A serine in a helix of the target, an anti-sigma factor antagonist from Pseudomonadota, is the most distinctive residue of this site: all three CDR loops of the starting nanobody converge on it. The structures and binding outcomes here are computed, and none has been measured in an assay.

Target sequence: MTMEIQDADSVTVFTPIGRLDSNSSAGAEKQVAERIGAGAKRIVFDFSRLDYVSSAGLRVILMAAKQLRPLGGKLAICCMNAQIRDVFEMSGLLSLLVICDSRDAATSSVAG

Starting binder: EVQLVESGGGLVQAGGSLRLSCVASGIDISDDLMAWYRQPPGNERDWVATILDYFTGEADSVKGRFTVSRDNAKNTLYLQMNSLEPEDTATYYCWDFEYRIWGQGTLVTVSS

Here is the predicted structure of the unmutated complex.
Amino acid sequence: MTMEIQDADSVTVFTPIGRLDSNSSAGAEKQVAERIGAGAKRIVFDFSRLDYVSSAGLRVILMAAKQLRPLGGKLAICCMNAQIRDVFEMSGLLSLLVICDSRDAATSSVAG
Amino acid sequence: EVQLVESGGGLVQAGGSLRLSCVASGIDISDDLMAWYRQPPGNERDWVATILDYFTGEADSVKGRFTVSRDNAKNTLYLQMNSLEPEDTATYYCWDFEYRIWGQGTLVTVSS
Repeated sequence: MTMEIQDADSVTVFTPIGRLDSNSSAGAEKQVAERIGAGAKRIVFDFSRLDYVSSAGLRVILMAAKQLRPLGGKLAICCMNAQIRDVFEMSGLLSLLVICDSRDAATSSVAG
Repeated sequence: EVQLVESGGGLVQAGGSLRLSCVASGIDISDDLMAWYRQPPGNERDWVATILDYFTGEADSVKGRFTVSRDNAKNTLYLQMNSLEPEDTATYYCWDFEYRIWGQGTLVTVSS
């Protein structure tokens, strides 16, 4: 298991652990897509246990955002370490995605 | 040898258009997150646009005017720049996330 999933009320929190890369991203993408397909519309990615992300890993996040858009869903990411935040900054994703400092802030941002 | 080479820059009047190219050699960029940056004279590099798979995103300052795309058969990244303004004057760089490499840049000068 490379990703934990928690449901609380209307918010689903995905917590990838270790590395979100070409080896792990297909499984992660499937889990996320299944939850959205089952009706999850308010998604948080909690990066507190994530050490590394590749382009394949970033695609998991971006595809989730794409799936949620026609459903009126919301997505936020929280708890990045410095290395992951640098990746998002260099990739321009800090400007394109909702990024929060804490799980509580992220949960609040998607609950509205 | 791994490298990115930008071309297509030049002098253009305000309101004009240019298409920049970034040709990759020594690596296959098809699955990589790629970005365009620009460095105005005397300033730091600013993010312009990002592409990963079919996802694209642009900085607010260029949204609606610039479009990023790629041709995987030619291993080439493009930036179509329309409705150019003097504030778009900068050296434009492409960047590959997976290999953490920059091109040498191509200068765009927009005169009023």

Numbering is sequential along each chain rather than by an antibody scheme. The serine is target S55. Binder CDR2 lies along target L58, R59 and L62, while framework residues Y37 and W102 meet target M90. Every replacement is made in the binder, and each mutant is built from and compared with the incumbent, the best design so far.

## D32V and F97N

Binder D32, in CDR1, grazes target S55, and F97, in CDR3, packs against target S54, S55 and V87. The D32V/F97N mutant is predicted to engage the target more strongly than the starting design, and becomes the incumbent. N97 hydrogen-bonds to S55, while binder E98 lets go of it and V32 remains peripheral. The new bond may help, but neither replacement is tested alone.

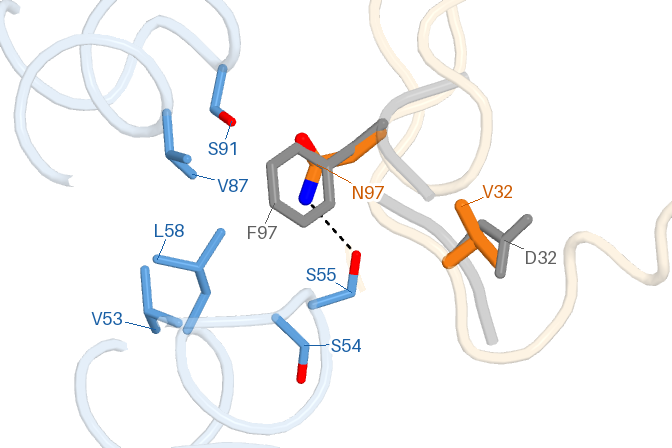
F97N and D32V near target S54, S55 and V87, with old side chains gray, new ones orange and target residues blue. Only one of the repeated predictions is pictured each time, with dashes for its possible hydrogen bonds; the text counts only contacts that most of the models share.

## L33I and R100F

Binder L33, in CDR1, bonds through its backbone to target S55 and packs on S91; R100, in CDR3, skims target D86, V87 and M90. By the model's reckoning, L33I/R100F is a far weaker binder than the incumbent. I33 trades its contacts for L58, F100 finds no steady partner, and binder L52 loses S55 and L58. Branching next to the backbone at 33 may disturb the fit around the serine.

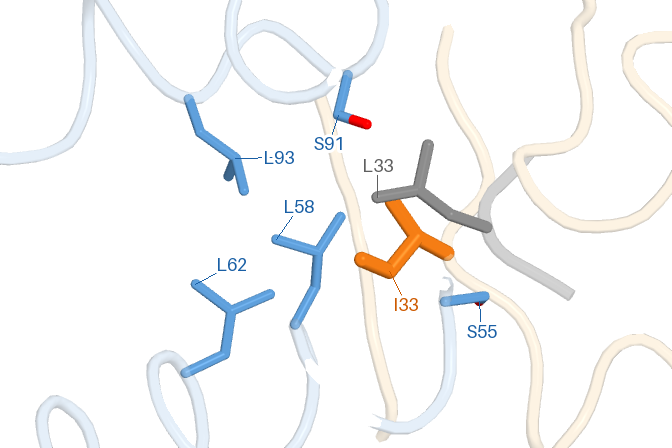
L33I beside target S55, L58 and S91.

## L52F and F55V

In CDR2, binder L52 packs against target S55, L58, R59 and L62, and F55 against L62 and L96. Relative to the incumbent, L52F with F55V makes a much poorer predicted binder. F52 keeps the same partners, but V55 hardly reaches L62, and binder L33 loses its bond to S55. Valine is probably too short, and the larger ring at 52 may displace its neighbors.

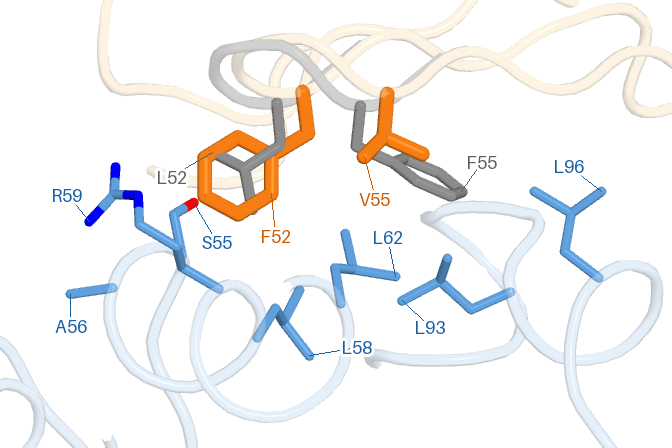
L52F and F55V along target S55, L58, R59, L62 and L96.

## D31L and V32S

Binder D31 and V32 only brush target S55. Following D31L and V32S, the target is expected to be bound worse than by the incumbent. Both positions stay marginal, and binder E98 even regains its bonds to S55, so the contacts do not explain the loss.

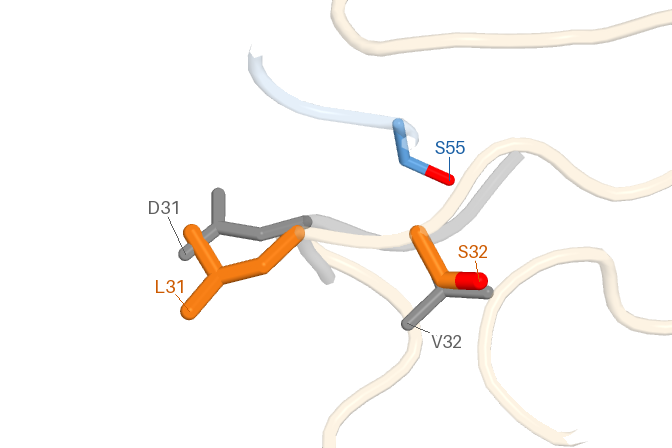
D31L and V32S near target S55.

## G57F and E98D

Binder G57, in CDR2, scarcely meets target L96, and E98 now has no steady contact. G57F with E98D renders the binder more potent in the prediction, and both are carried forward. F57 packs on target L62, L93 and L96, and D98 bonds to the backbone and side chain of S55. Binder F55 shifts from L96 to M63 and K66, and Y54 bonds to K66. The new ring plausibly covers a leucine patch that glycine leaves open, though the pair shares the credit.

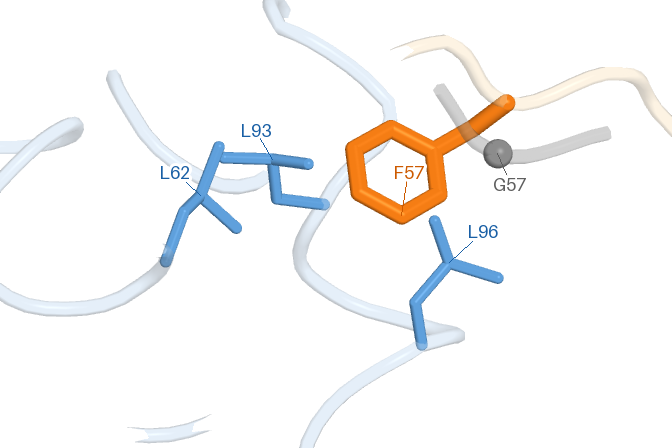
G57F beside target L62, L93 and L96.

## D53N and F55Y

Binder D53, in CDR2, packs on target R59 and forms a salt bridge with it; F55 rests on L62, M63 and K66. The D53N/F55Y mutant is computed to engage the target far less strongly than the incumbent. N53 all but leaves R59, Y55 loses M63, and binder Y54 parts from K66. A looser hold on the arginine or a hydroxyl near nonpolar surface could be responsible.

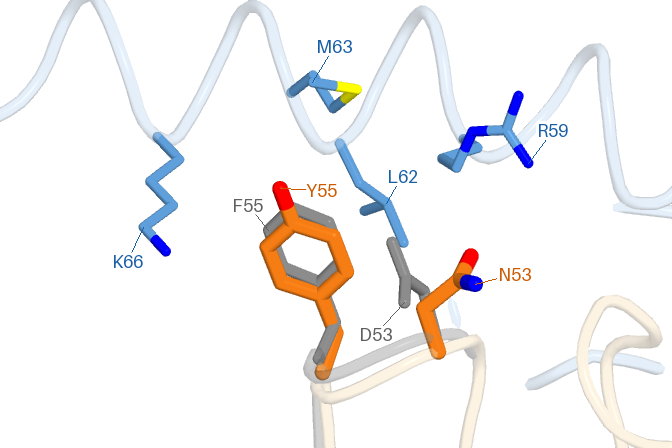
F55Y and D53N facing target R59, L62, M63 and K66.

## L33S and F57L

Binder L33 contacts target S55 and S91, and F57 spans L62, L93 and L96. The model rates L33S/F57L a much weaker binder than the incumbent. S33 keeps the backbone bond but not the packing on S91, L57 misses L62, and binder N97 loses S55. Both side chains shrink, probably leaving the interface underfilled.

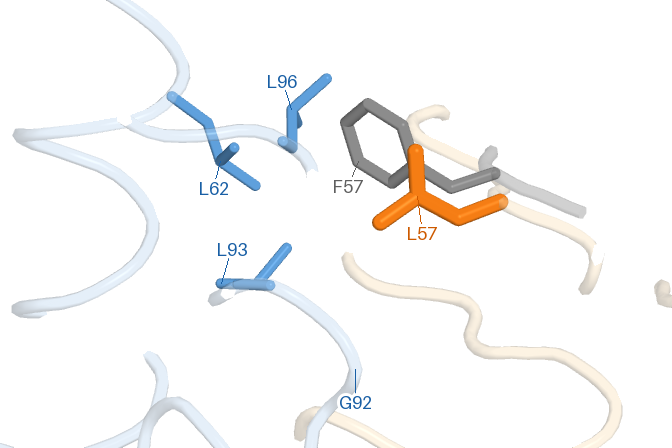
F57L near target L62, L93 and L96.

## D53G and F55Y

Binder D53 pairs with target R59, and F55 lies on L62, M63 and K66. Against the incumbent, D53G with F55Y gives a far poorer modelled binder. G53 has no stable contact, Y55 again loses M63, and a salt bridge from binder R100 to target D86 disappears. Since F55Y recurs, the cost of abandoning R59 remains entangled with that of the hydroxyl.

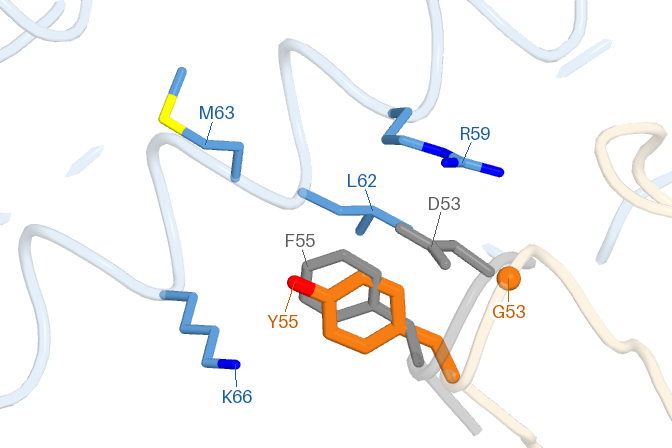
F55Y and D53G facing target R59, L62, M63 and K66.

## T50P and D53S

Binder T50, in CDR2, hydrogen-bonds to the backbone of target S91, while D53 holds R59. After T50P and D53S, the target is predicted to be bound much worse than by the incumbent. Both new residues only graze those partners, binder F57 loses L93, and R100 loses its salt bridge. Proline cannot donate a hydrogen bond and may also distort the strand.

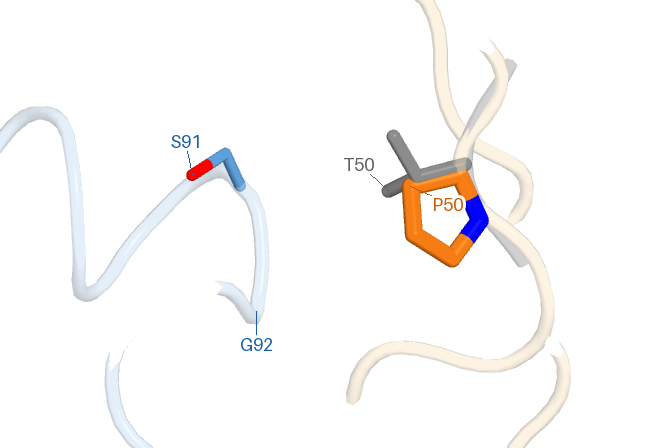
T50P beside target S91 and G92.

## Y54F and N97L

Binder Y54, in CDR2, packs on and bonds to target K66, and N97 bonds to S55. Y54F with N97L is predicted to make the binder more potent, and this mutant becomes the incumbent. F54 packs on M63 and K66, and L97 on L58 and V87. Each replacement exchanges a hydrogen bond for nonpolar contact, which seems to suit these surfaces, especially with binder D98 still bonded to S55.

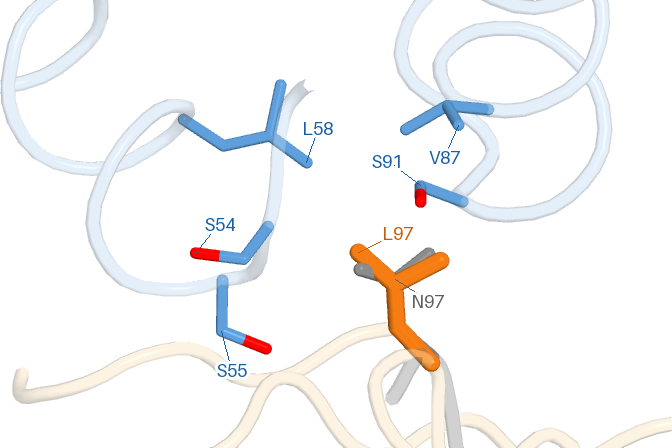
N97L among target S55, L58 and V87.

## L52F and L97F

Binder L52 touches target S55, L58 and R59, and L97 touches L58 and V87. In the model, L52F/L97F engages the target far less strongly than the incumbent. F52 adds L62, and F97 spreads to V53, S54, S55, F88 and S91. Yet binder F55 loses M63 and K66, and F57 loses L62. Extra bulk at the center may lever the rest of CDR2 away.

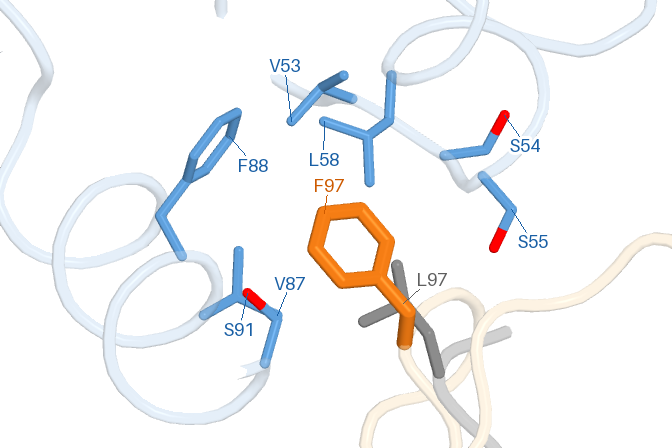
L97F among target V53, S55, L58, V87, F88 and S91.

## D98S and R100K

Binder D98 hydrogen-bonds to target S55, and R100 forms a salt bridge with D86. By the model's estimate, D98S/R100K is about as good a binder as the incumbent, which stays. S98 makes no steady contact and K100 merely brushes V87. These polar links apparently add little, perhaps because water competes for them.

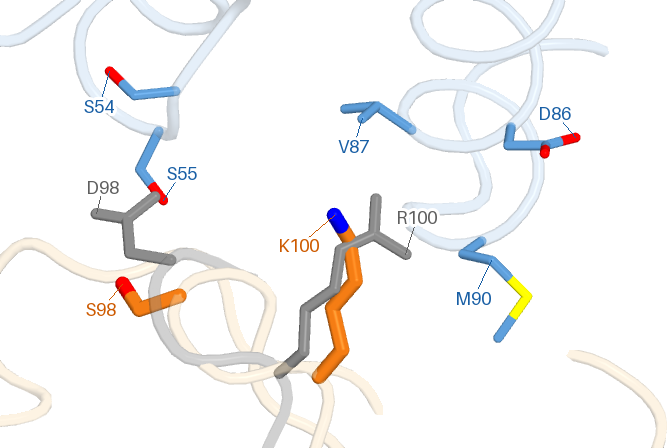
D98S and R100K near target S55, D86 and V87.

## V32S and F55V

Binder V32 skims target S55, whereas F55 packs on L62, M63 and K66. Compared with the incumbent, V32S with F55V yields a poorer predicted binder. S32 stays peripheral, V55 has no lasting contact, and binder F54 also leaves M63 and K66. The ring at 55 may support its neighbor, although V32S could contribute.

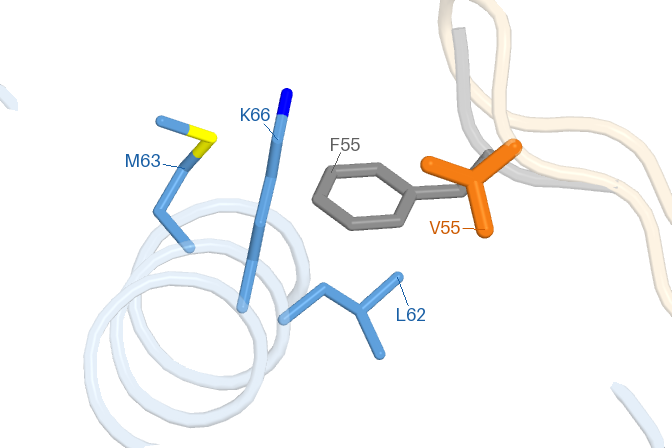
F55V opposite target L62, M63 and K66.

## L33Y and L52T

Binder L33 meets target S55 and S91, and L52 meets S55, L58 and R59. With L33Y and L52T, the target is expected to be bound worse than by the incumbent. Y33 keeps the backbone bond and packs on S55, L58 and L62, while T52 touches only L62. Binder F54 and F55 both lose K66. Tyrosine seems to take over much of L52's space without preserving the CDR2 fit.

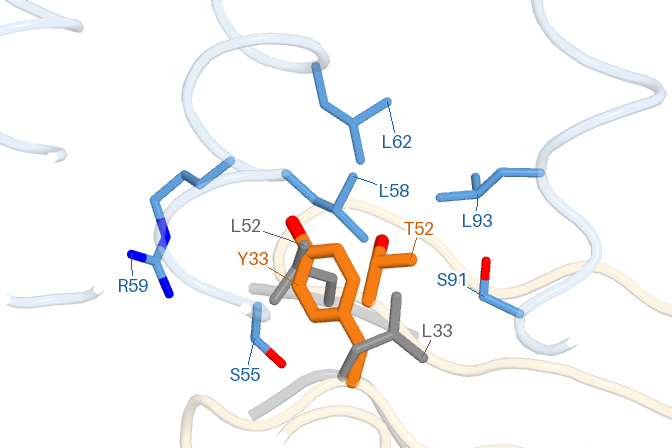
L33Y and L52T near target S55, L58, R59, L62 and S91.

## F57W and R100L

Binder F57 covers target L62, L93 and L96, and R100 pairs with D86. F57W with R100L leaves predicted potency about unchanged, and the incumbent stands. W57 retains the leucines and bonds to the backbone of S91 and G92, while L100 makes no steady contact. The patch appears to accept a larger ring, though a gain there could mask a loss at 100.

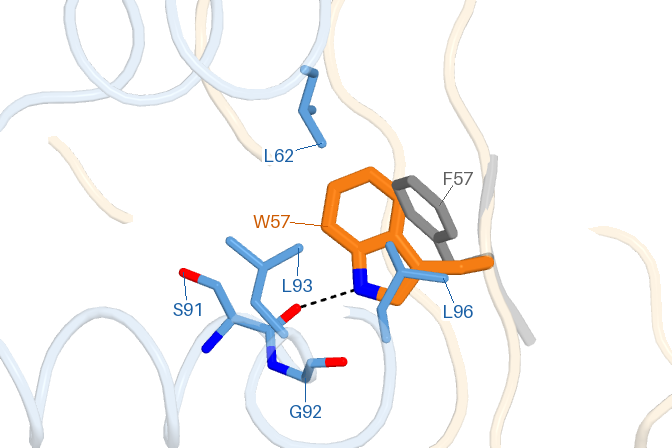
F57W against target L62, S91, G92, L93 and L96.

## D53Y and R100Y

Binder D53 and R100 form salt bridges with target R59 and D86, respectively. The D53Y/R100Y mutant is modelled to engage the target about as strongly as the incumbent, and is not adopted. Both bridges vanish and Y100 only grazes V87, but Y53 still packs on R59. Since asparagine, glycine and serine all lose that packing, contact with the arginine may matter more than charge.

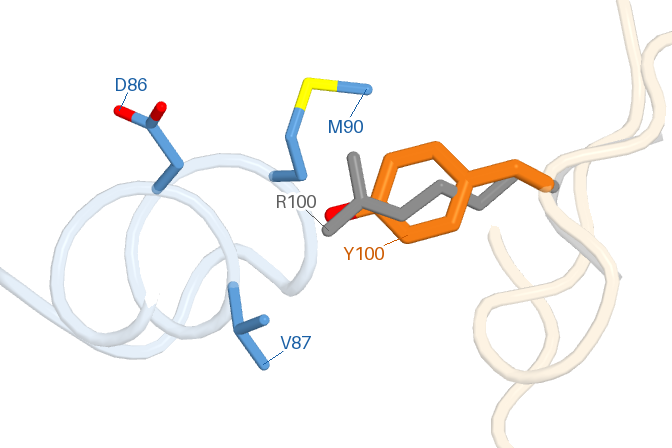
R100Y near target D86, V87 and M90.

## L52T and F57M

Binder L52 packs on target S55, L58 and R59, and F57 on L62, L93 and L96. The model judges L52T/F57M a far weaker binder than the incumbent. T52 has no stable partner, M57 reaches only G92 and L96, and binder F54 and F55 slip off K66. Short threonine and flexible methionine probably leave the target's leucines poorly covered.

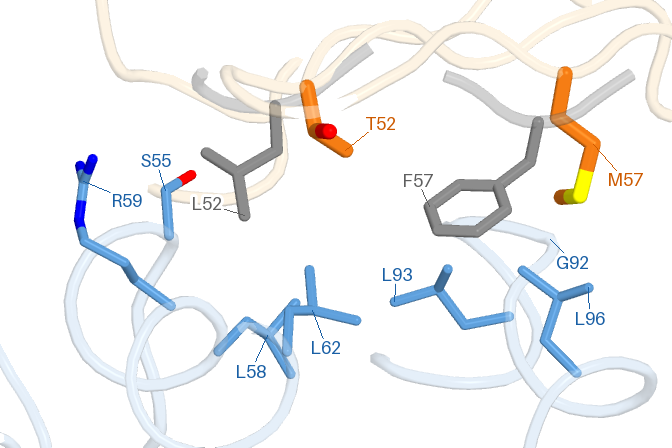
F57M and L52T near target L58, R59, L62, L93 and L96.

## F55A and F57H

Binder F55 and F57 share target L62, the former extending to M63 and K66, the latter to L93 and L96. Relative to the incumbent, F55A with F57H makes a poorer predicted binder. A55 loses steady contact, while H57 bonds to S95 and keeps only L96 of the leucines. A polar ring and a methyl group seem inadequate cover for this nonpolar surface.

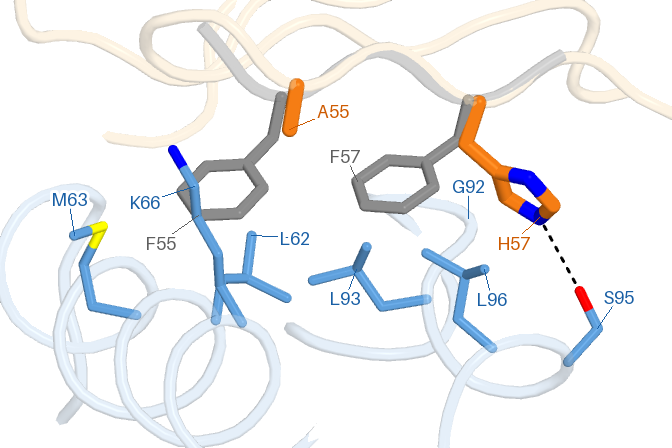
F55A and F57H near target L62, M63, K66, L93, S95 and L96.

## What the target wants

The best design is the Y54F/N97L mutant, which differs from the start by D32V, Y54F, G57F, F97L and E98D. It is predicted to bind far better than the starting nanobody, with a confidently modelled interface.

Final binder: EVQLVESGGGLVQAGGSLRLSCVASGIDISDVLMAWYRQPPGNERDWVATILDFFTFEADSVKGRFTVSRDNAKNTLYLQMNSLEPEDTATYYCWDLDYRIWGQGTLVTVSS

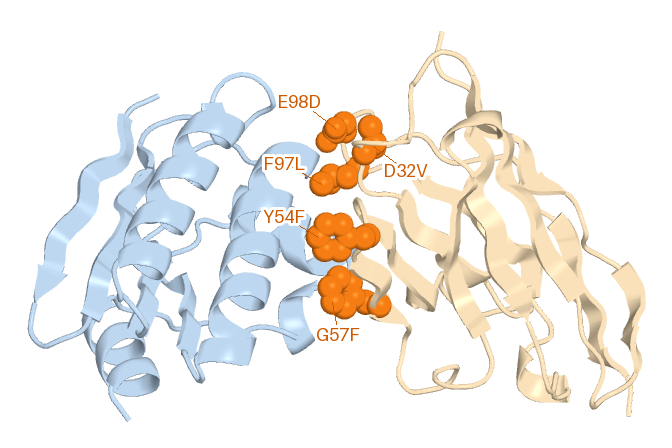
The final complex, with the target pale blue, the binder pale orange and side chains that differ from the start as orange spheres.

Because replacements come in pairs, single-position preferences are inferences. The predictions favor a nonpolar, aromatic CDR2: phenylalanine at binder 54 and 55 against target M63 and K66, and phenylalanine or tryptophan at 57 over target L62, L93 and L96. Near target S55, they favor leucine at binder 33, 52 and 97, with larger side chains adding contacts but no predicted benefit. Binder 53 does best with a side chain that stays against target R59, whether aspartate or tyrosine.

The favored designs also keep binder T50 bonded to the backbone of target S91, and Y37, W95 and W102, which are never varied, around target M90. Binder 98 and 100 appear comparatively tolerant. The predictions argue against shrinking 33, 52, 55 or 57, crowding 52 and 97 with rings, and placing tyrosine at 55, proline at 50 or serine at 32.